Researcher: The target is citrate lyase acyl carrier protein from Oenococcus oeni: MEIKKTALAGTTESSDIQITLSKGNDGIDVDLTSDVKKQFGDQIVKVITDTLNKFQITNAKVRAVDKGALDCVIKARTITAASRALNQEDQINWEVL

The starting minibinder is: SREEKREKLKKKFRKLMKEDKEKYERIKENRGEEYPEVLKILEKGLEDKDRIIERLLEDIFKN

In silico complex, binder last:
């Protein structure tokens, strides 16, 4: 599936993650800022990437600003951003959670 | 209905946050002394779970 527009979900508040998705042409490229990047950065990127792959998104630029979000929050914000970027907000499959 | 979908998703988020709490407890038991600042950050998310769930739902179901 192809990203139609740049889309954002989430905030930079405590315990949240802000995810911006935009068009990409060379796989999924995640630019992560995180309060826990050293300890959990690879896991955060994996959660984002795995979630996007379930939407069959294989090319995207991702800007993620994490303020200590739990995995389920990361998934929820990624799903929301992806659905917006695909113009599919009315068709969200929350089974990917 | 929209309200039924919202309530179903709210229950799912509560279940997932409980599972994330269990992962947090495992990290605390196994590696707690290695990452004291990280554990404080994750603990705040667990304390704020209801606020976080409502903010997720508000964004998802905002028109």
């Amino acid at each position: 599936m192809e990203i139609k527009k740049t889309a954002l979900a989430g905030t930079t508040e405590s315990s949240d993650i802000q995810i911006t998705l935009s068009k990409g042409n060379d796989g999924i490229d995640v630019d992560l800022t995180s309060d826990v990047k050293k300890q959990f950065g690879d896991q955060i990127v994996k959660v984002i990437t795995d979630t996007l792959n379930k939407f069959q998104i294989t090319n995207a630029k991702v800007r993620a600003v994490d303020k200590g979000a739990l995995d389920c929050v990361i998934k929820a914000r990624t799903i929301t951003a992806a659905s917006r970027a695909l113009n599919q907000e009315d068709q969200i499959n929350w089974e990917v959670l | 209905s929209r309200e039924e979908k919202r309530e179903k998703l709210k229950k799912k988020f509560r279940k997932l946050m409980k599972e994330d709490k269990e992962k947090y407890e495992r990290i605390k038991e196994n590696r707690g002394e290695e990452y004291p600042e990280v554990l404080k950050i994750l603990e705040k998310g667990l304390e704020d779970k209801d606020r976080i769930i409502e903010r997720l739902l508000e964004d998802i179901f905002k028109n």

Modeller: All structures and binding effects here are predictions; no binder has been made or tested.

Researcher: What do binder mutations p.Phe13Ile, p.Tyr35Gln and p.Asp59Phe do? On the target, Phe13 touches Ala76 and Leu97, Tyr35 touches Gln39, and Asp59 salt-bridges Arg77 and Arg84.

Modeller: The design ranks far lower and is dropped. No reliable pose emerges; losing Asp59's charge pairing may contribute.

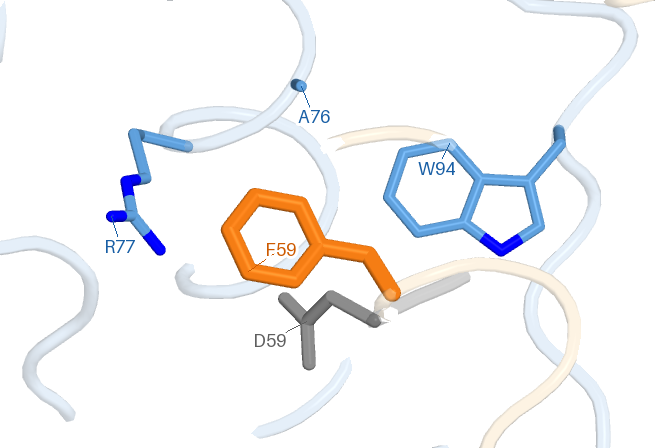
p.Asp59Phe near target Ala76, Arg77 and Trp94 (blue), with the old binder overlaid on the new pose, old side chain gray and new orange. In every panel, a dashed line is a polar contact in that particular model; a bond that most other predictions lack is treated as absent in the text.

Researcher: And p.Leu16Phe with p.Asp20Phe? Leu16 touches target Cys72 and Leu97; Asp20 hydrogen-bonds to the target backbone at Asp71 and Cys72.

Modeller: Predicted affinity hardly changes, so the start remains the working design. Phe16 keeps both contacts, while Phe20 retains only target Leu70. Relieving repulsion from Asp71 may offset the lost hydrogen bonds.

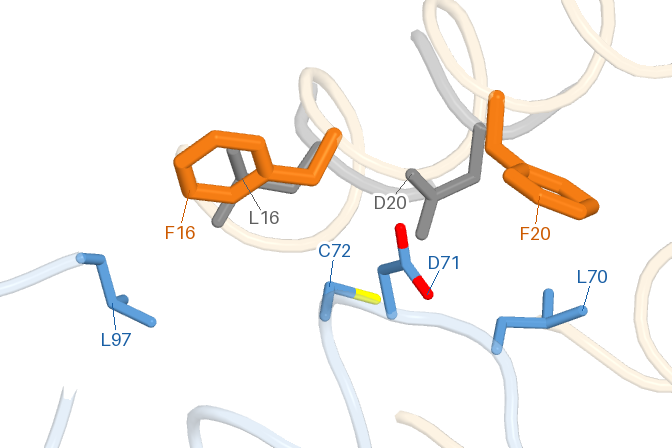
p.Asp20Phe and p.Leu16Phe beside target Leu70, Asp71, Cys72 and Leu97.

Researcher: What about p.Leu16Ile, p.Leu42Asn and p.Ile52Gly? Leu42 rests on target Phe40, Ile52 on target Ser15.

Modeller: The modelled interface deteriorates sharply. The pose shifts, Ile16 loses target Leu97, and Asn42 and Gly52 make little contact, suggesting too much hydrophobic packing is gone.

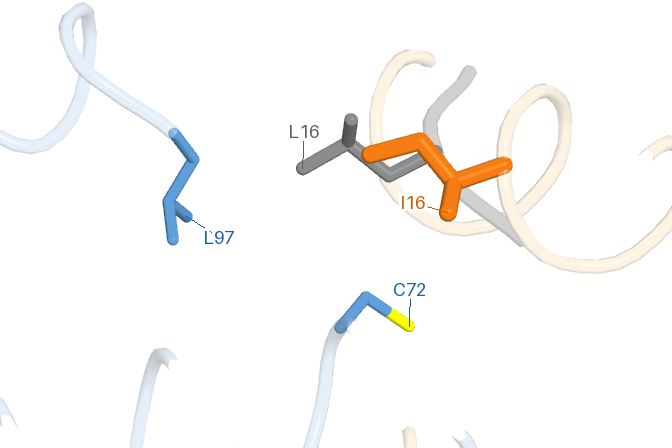
p.Leu16Ile near target Cys72 and Leu97.

Researcher: And p.Leu16Ala, p.Val38Ala and p.Leu56Ile? In helix 2, Val38 meets target Val36, Gln39 and Phe40; Leu56 meets target Val73, Ala76 and Arg77.

Modeller: This ranks higher and becomes the working design. Ala38 and Ile56 keep those partners, while Ala16 only grazes target Cys72. Smaller side chains may let the helices settle better.

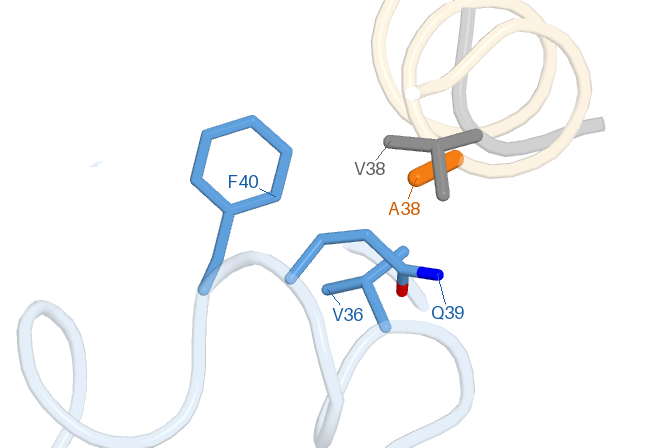
p.Val38Ala beside target Val36, Gln39 and Phe40.

Researcher: What of p.Ile41Tyr with p.Ile56Asp? Ile41 touches target Val36, Ile56 the target helix around Ala76.

Modeller: The ranking is similar, and neither is kept. Tyr41 adds target Asp35 and Gly68. Asp56 trades packing for a salt bridge to target Arg77 but approaches target Asp16, so gains and losses may cancel.

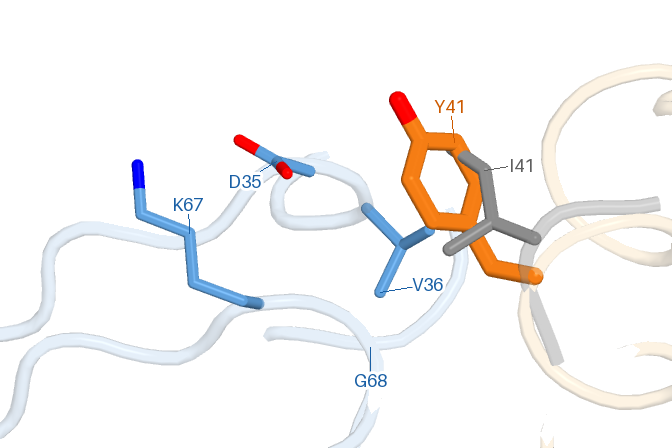
p.Ile41Tyr near target Asp35, Val36 and Gly68.

Researcher: And p.Leu9Val with p.Asp20Val? Leu9 lies against target Trp94; Asp20 bonds to the start of a target helix.

Modeller: Predicted affinity decreases. Val9 still reaches Trp94, but Val20 loses the hydrogen bonds, perhaps without enough bulk to compensate.

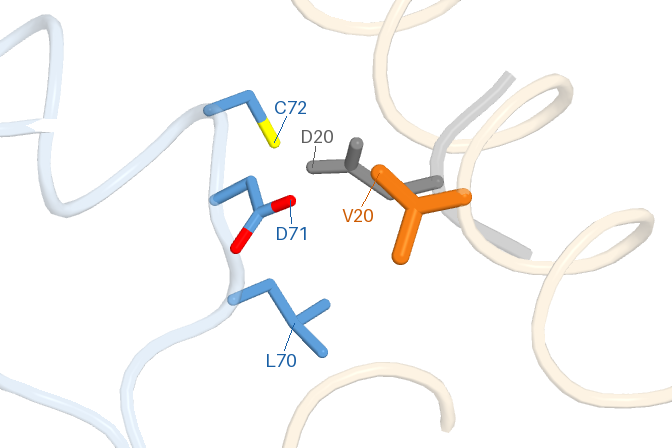
p.Asp20Val beside target Leu70, Asp71 and Cys72.

Researcher: How about p.Lys12Leu, p.Ala16Tyr and p.Ala38Leu? Lys12 salt-bridges target Glu95; the alanines face target Cys72 and Gln39, respectively.

Modeller: This is expected to be a weaker binder. Tyr16 contacts Cys72, but the salt bridge disappears and Leu38 loses Gln39. Lost charge or crowding could be responsible.

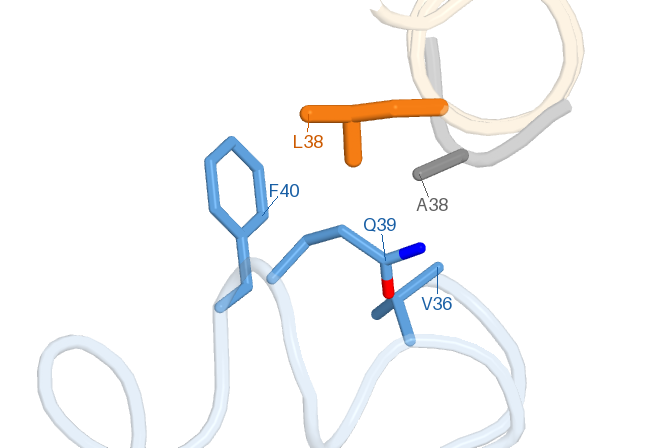
p.Ala38Leu near target Val36, Gln39 and Phe40.

Researcher: And the reversions p.Ala16Leu and p.Ile56Leu, at positions facing target Cys72 and Val73?

Modeller: The design ranks about level and is not adopted. Leu16 regains target Leu97, and Leu56 keeps the same partners. Only Ala38 now differs from the start, suggesting it supplies most of the earlier gain.

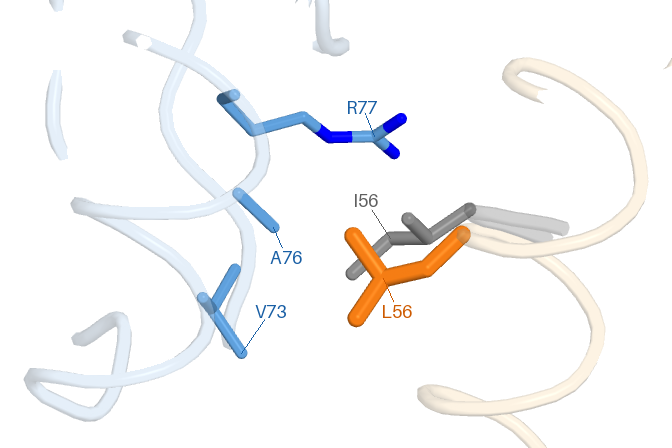
p.Ile56Leu beside target Val73, Ala76 and Arg77.

Researcher: What about p.Phe13Leu with p.Met17Phe in helix 1? Phe13 touches target Cys72, Val73, Ala76 and Leu97; Met17 touches target Leu70 and Cys72.

Modeller: Predicted affinity increases, and both join the working design. Leu13 keeps only Leu97, while Phe17 covers Leu70, Cys72 and Val73. A ring may fit this hydrophobic patch better from position 17.

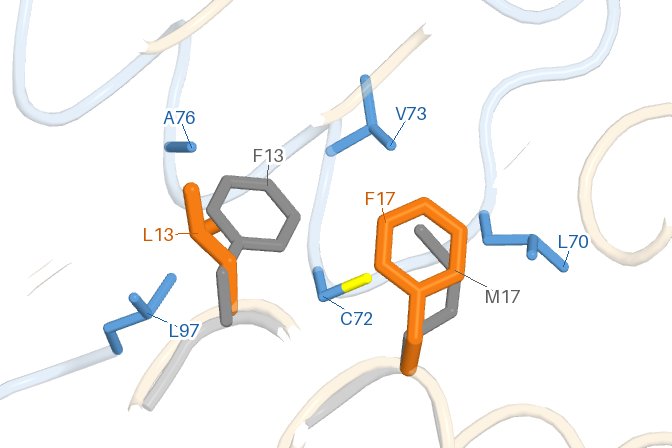
p.Met17Phe and p.Phe13Leu near target Leu70, Cys72, Val73 and Leu97.

Researcher: And p.Tyr35Asn with p.Ile60Leu? The old residues touch target Gln39 and Trp94, respectively.

Modeller: Predicted binding holds steady, so neither stays. Asn35 hydrogen-bonds to Gln39 and Leu60 adds target Thr80, perhaps balanced by packing lost elsewhere.

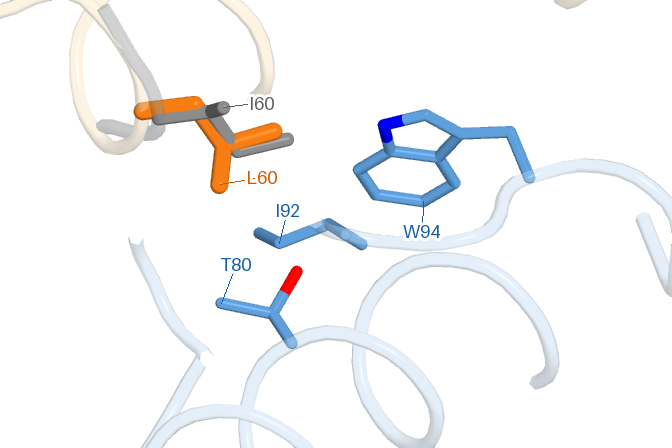
p.Ile60Leu beside target Thr80, Ile92 and Trp94.

Researcher: What of p.Gly45Asn with p.Ile60Ala? Gly45's backbone hydrogen-bonds to target Ser15.

Modeller: The pair is predicted to impair binding. Asn45 bonds to target Ser14, Ser15, Lys67 and Gly68, and Ala60 still touches target Trp94. However, binder Phe17 loses target Val73; the new bonds may not repay disturbed packing.

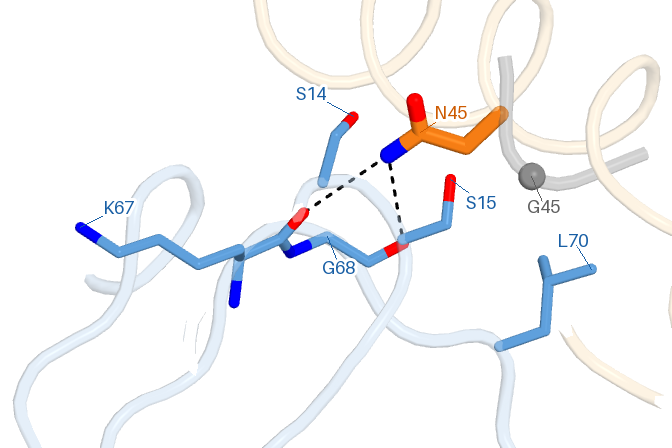
p.Gly45Asn near target Ser14, Ser15, Lys67 and Gly68.

Researcher: And p.Glu34Lys with p.Lys62Arg? Glu34 has no stable partner; Lys62 lies near positively charged target Arg84.

Modeller: The ranking barely moves, and neither is retained. Neither new residue engages the target consistently, which probably explains it.

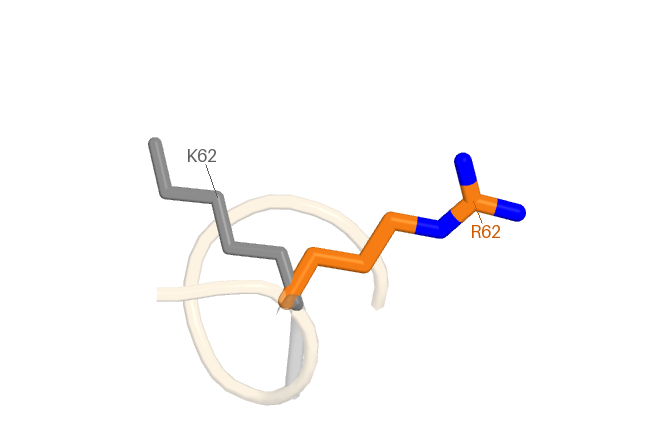
p.Lys62Arg, with no target residue close enough to draw.

Researcher: How about p.Leu13Phe with p.Ala38Val? Leu13 touches target Leu97; Ala38 touches target Val36, Gln39 and Phe40.

Modeller: It ranks slightly lower. Phe13 adds target Ala76 and Trp94, and Val38 keeps the same partners. The contacts offer no clear explanation, though the result fits a preference for alanine at 38.

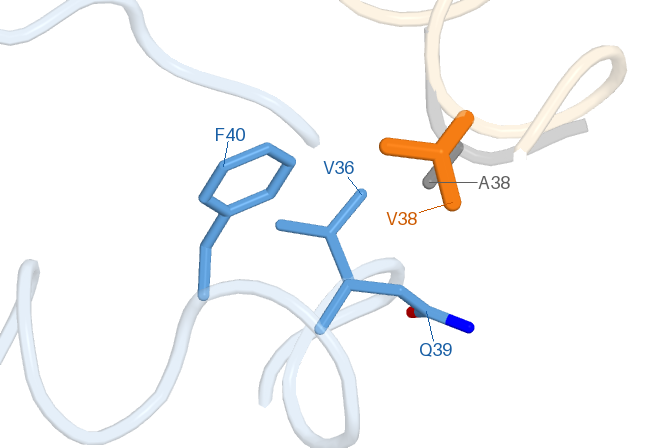
p.Ala38Val beside target Val36, Gln39 and Phe40.

Researcher: And p.Tyr35Trp with p.Leu46Phe? Tyr35, in the binder's loop, meets target Gln39; Leu46 meets target Leu70.

Modeller: The modelled interface improves slightly, making this the working design. Trp35 also reaches target Phe40, and Phe46 stays on Leu70. Broader rings may cover these hydrophobic residues better.

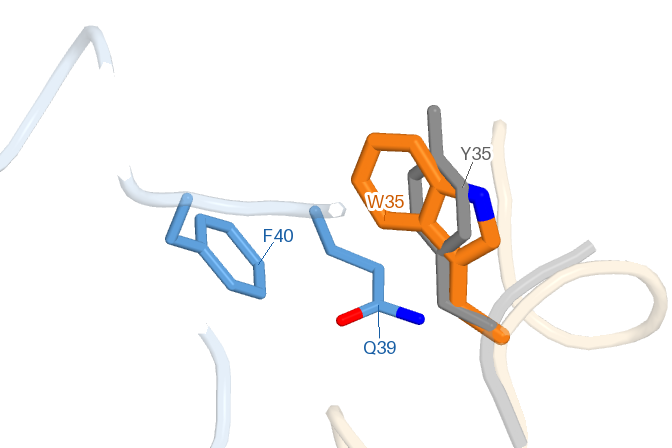
p.Tyr35Trp near target Gln39 and Phe40.

Researcher: What about p.Leu42Phe, p.Lys44Gln and p.Phe46Leu? Leu42 touches target Phe40, Gly68 and, like Phe46, Leu70; Lys44 skims target Ser14 and Ser15.

Modeller: Predicted affinity falls. All three keep their partners, but binder Ile41 loses target Val36, possibly because Phe42 crowds the site.

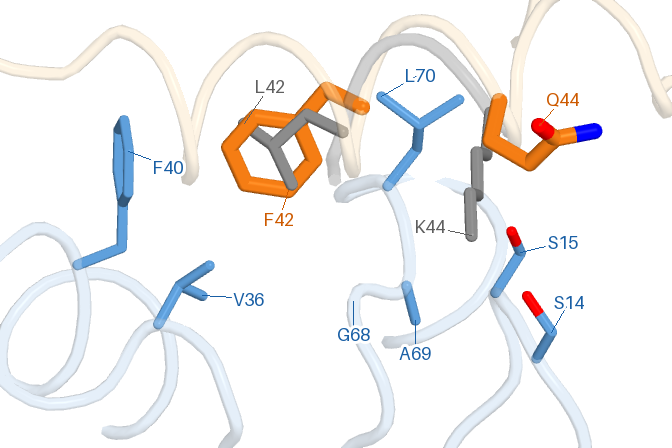
p.Leu42Phe and p.Lys44Gln near target Ser14, Ser15, Phe40 and Leu70.

Researcher: And p.Phe17Trp with p.Gly45Ser? Phe17 covers target Leu70, Cys72 and Val73; Gly45 adjoins target Ser15.

Modeller: A much weaker binder is expected. Ser45 hydrogen-bonds to target Ser15 and Gly68, but Trp17 scarcely meets its patch and binder Leu42 loses packing. Added bulk at either position may wedge the surfaces apart.

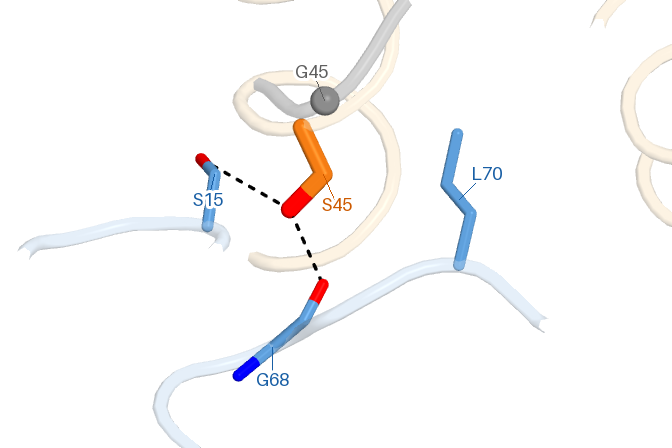
p.Gly45Ser beside target Ser15, Gly68 and Leu70.

Researcher: What of p.Ala16Met, p.Phe46Val and p.Arg55Trp? Ala16 touches target Cys72, Phe46 target Leu70, and Arg55 salt-bridges target Asp16.

Modeller: The design ranks lower. Met16 adds target Lys75 and Leu97, but Val46 hardly reaches Leu70, and Trp55 rests on target Glu13 without the salt bridge. Either loss could matter.

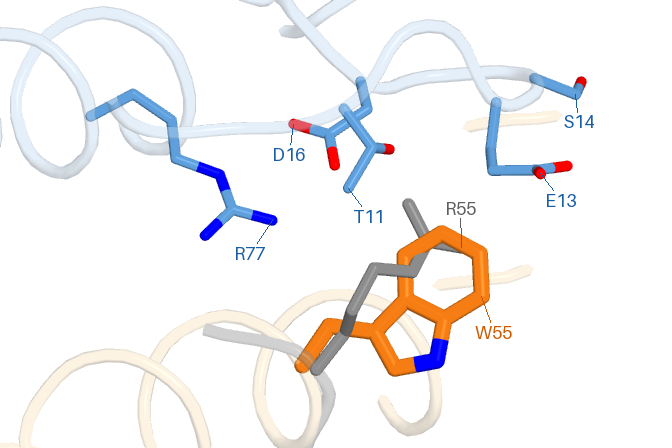
p.Arg55Trp near target Glu13, Asp16 and Arg77.

Researcher: And p.Asp20Arg, p.Arg55Tyr and p.Ile56Asp? On the target, Asp20 bonds to backbone, Arg55 pairs with Asp16, and Ile56 touches Val73 and Ala76.

Modeller: Predicted affinity decreases greatly. Arg20 pairs with target Asp71, Tyr55 hydrogen-bonds to target Glu13, and Asp56 pairs with target Arg77, which binder Asp59 loses. These links apparently cannot replace the earlier bonds and packing.

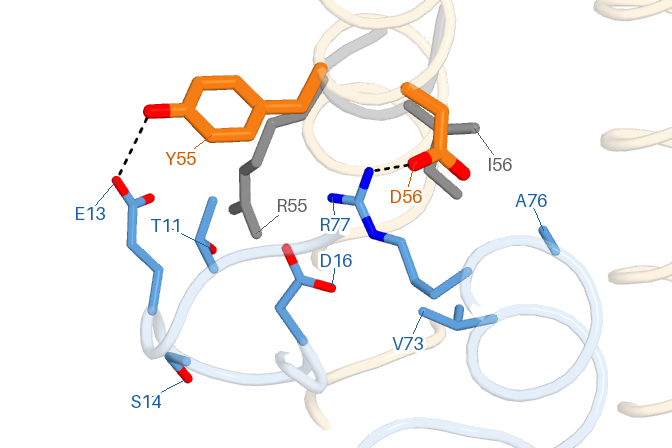
p.Arg55Tyr and p.Ile56Asp near target Glu13, Asp16, Val73 and Arg77.

Researcher: How about p.Lys12Arg with p.Asp20Tyr? Lys12 lies against target Trp94 and Leu97, Asp20 against target Cys72.

Modeller: Predicted binding is essentially unchanged, and neither is kept. Arg12 bonds to the backbone of target Trp94, Glu95 and Leu97; Tyr20 swaps hydrogen bonds for packing on target Leu70 and Asp71, plausibly an even trade.

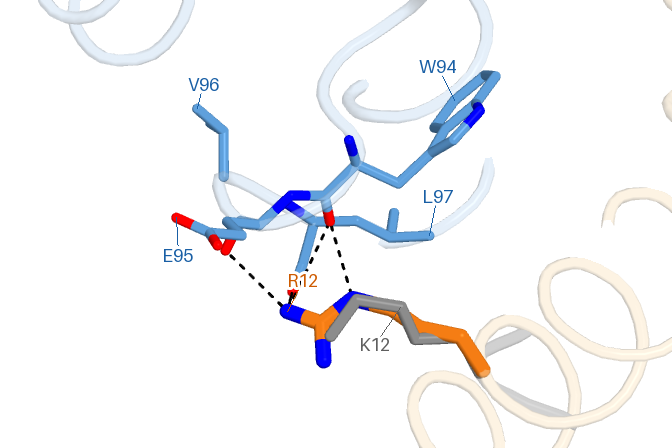
p.Lys12Arg beside target Trp94, Glu95 and Leu97.

Researcher: Which design is best overall?

Modeller: The one carrying p.Phe13Leu, p.Leu16Ala, p.Met17Phe, p.Tyr35Trp, p.Val38Ala, p.Leu46Phe and p.Leu56Ile. It ranks far above the start, with a confidently predicted interface: SREEKREKLKKKLRKAFKEDKEKYERIKENRGEEWPEALKILEKGFEDKDRIIERILEDIFKN

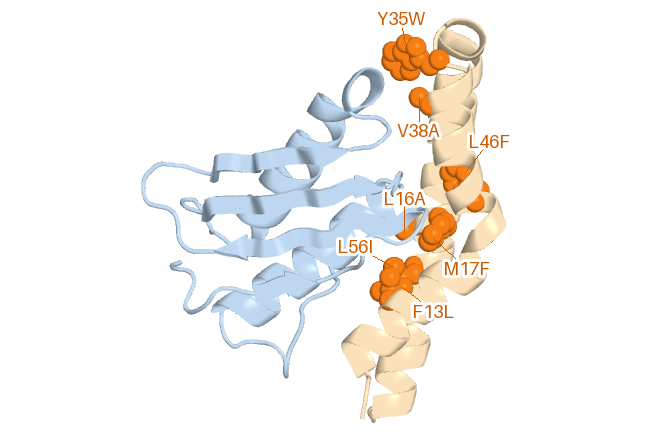
The final complex, target pale blue and binder pale orange, with side chains that differ from the start as orange spheres.

Researcher: What does this target want from a binder?

Modeller: The predictions favor close-fitting hydrophobic side chains: Phe17, Leu42 and Phe46 around target Leu70, Trp35 and a small Ala38 by target Gln39, and Leu9 and Ile60 on target Trp94. They also favor keeping complementary charges, with Arg55 facing target Asp16 and Asp59 facing target Arg77 and Arg84. Binder position 20 accepts aspartate or an aromatic ring.

Because mutations come in groups, the cautions are tentative: avoid enlarging Ala38 or Gly45, tryptophan at 17, a polar or bulkier residue at 42, and removing the charges at 55 and 59. Extra hydrogen bonds alone do not ensure higher predicted affinity.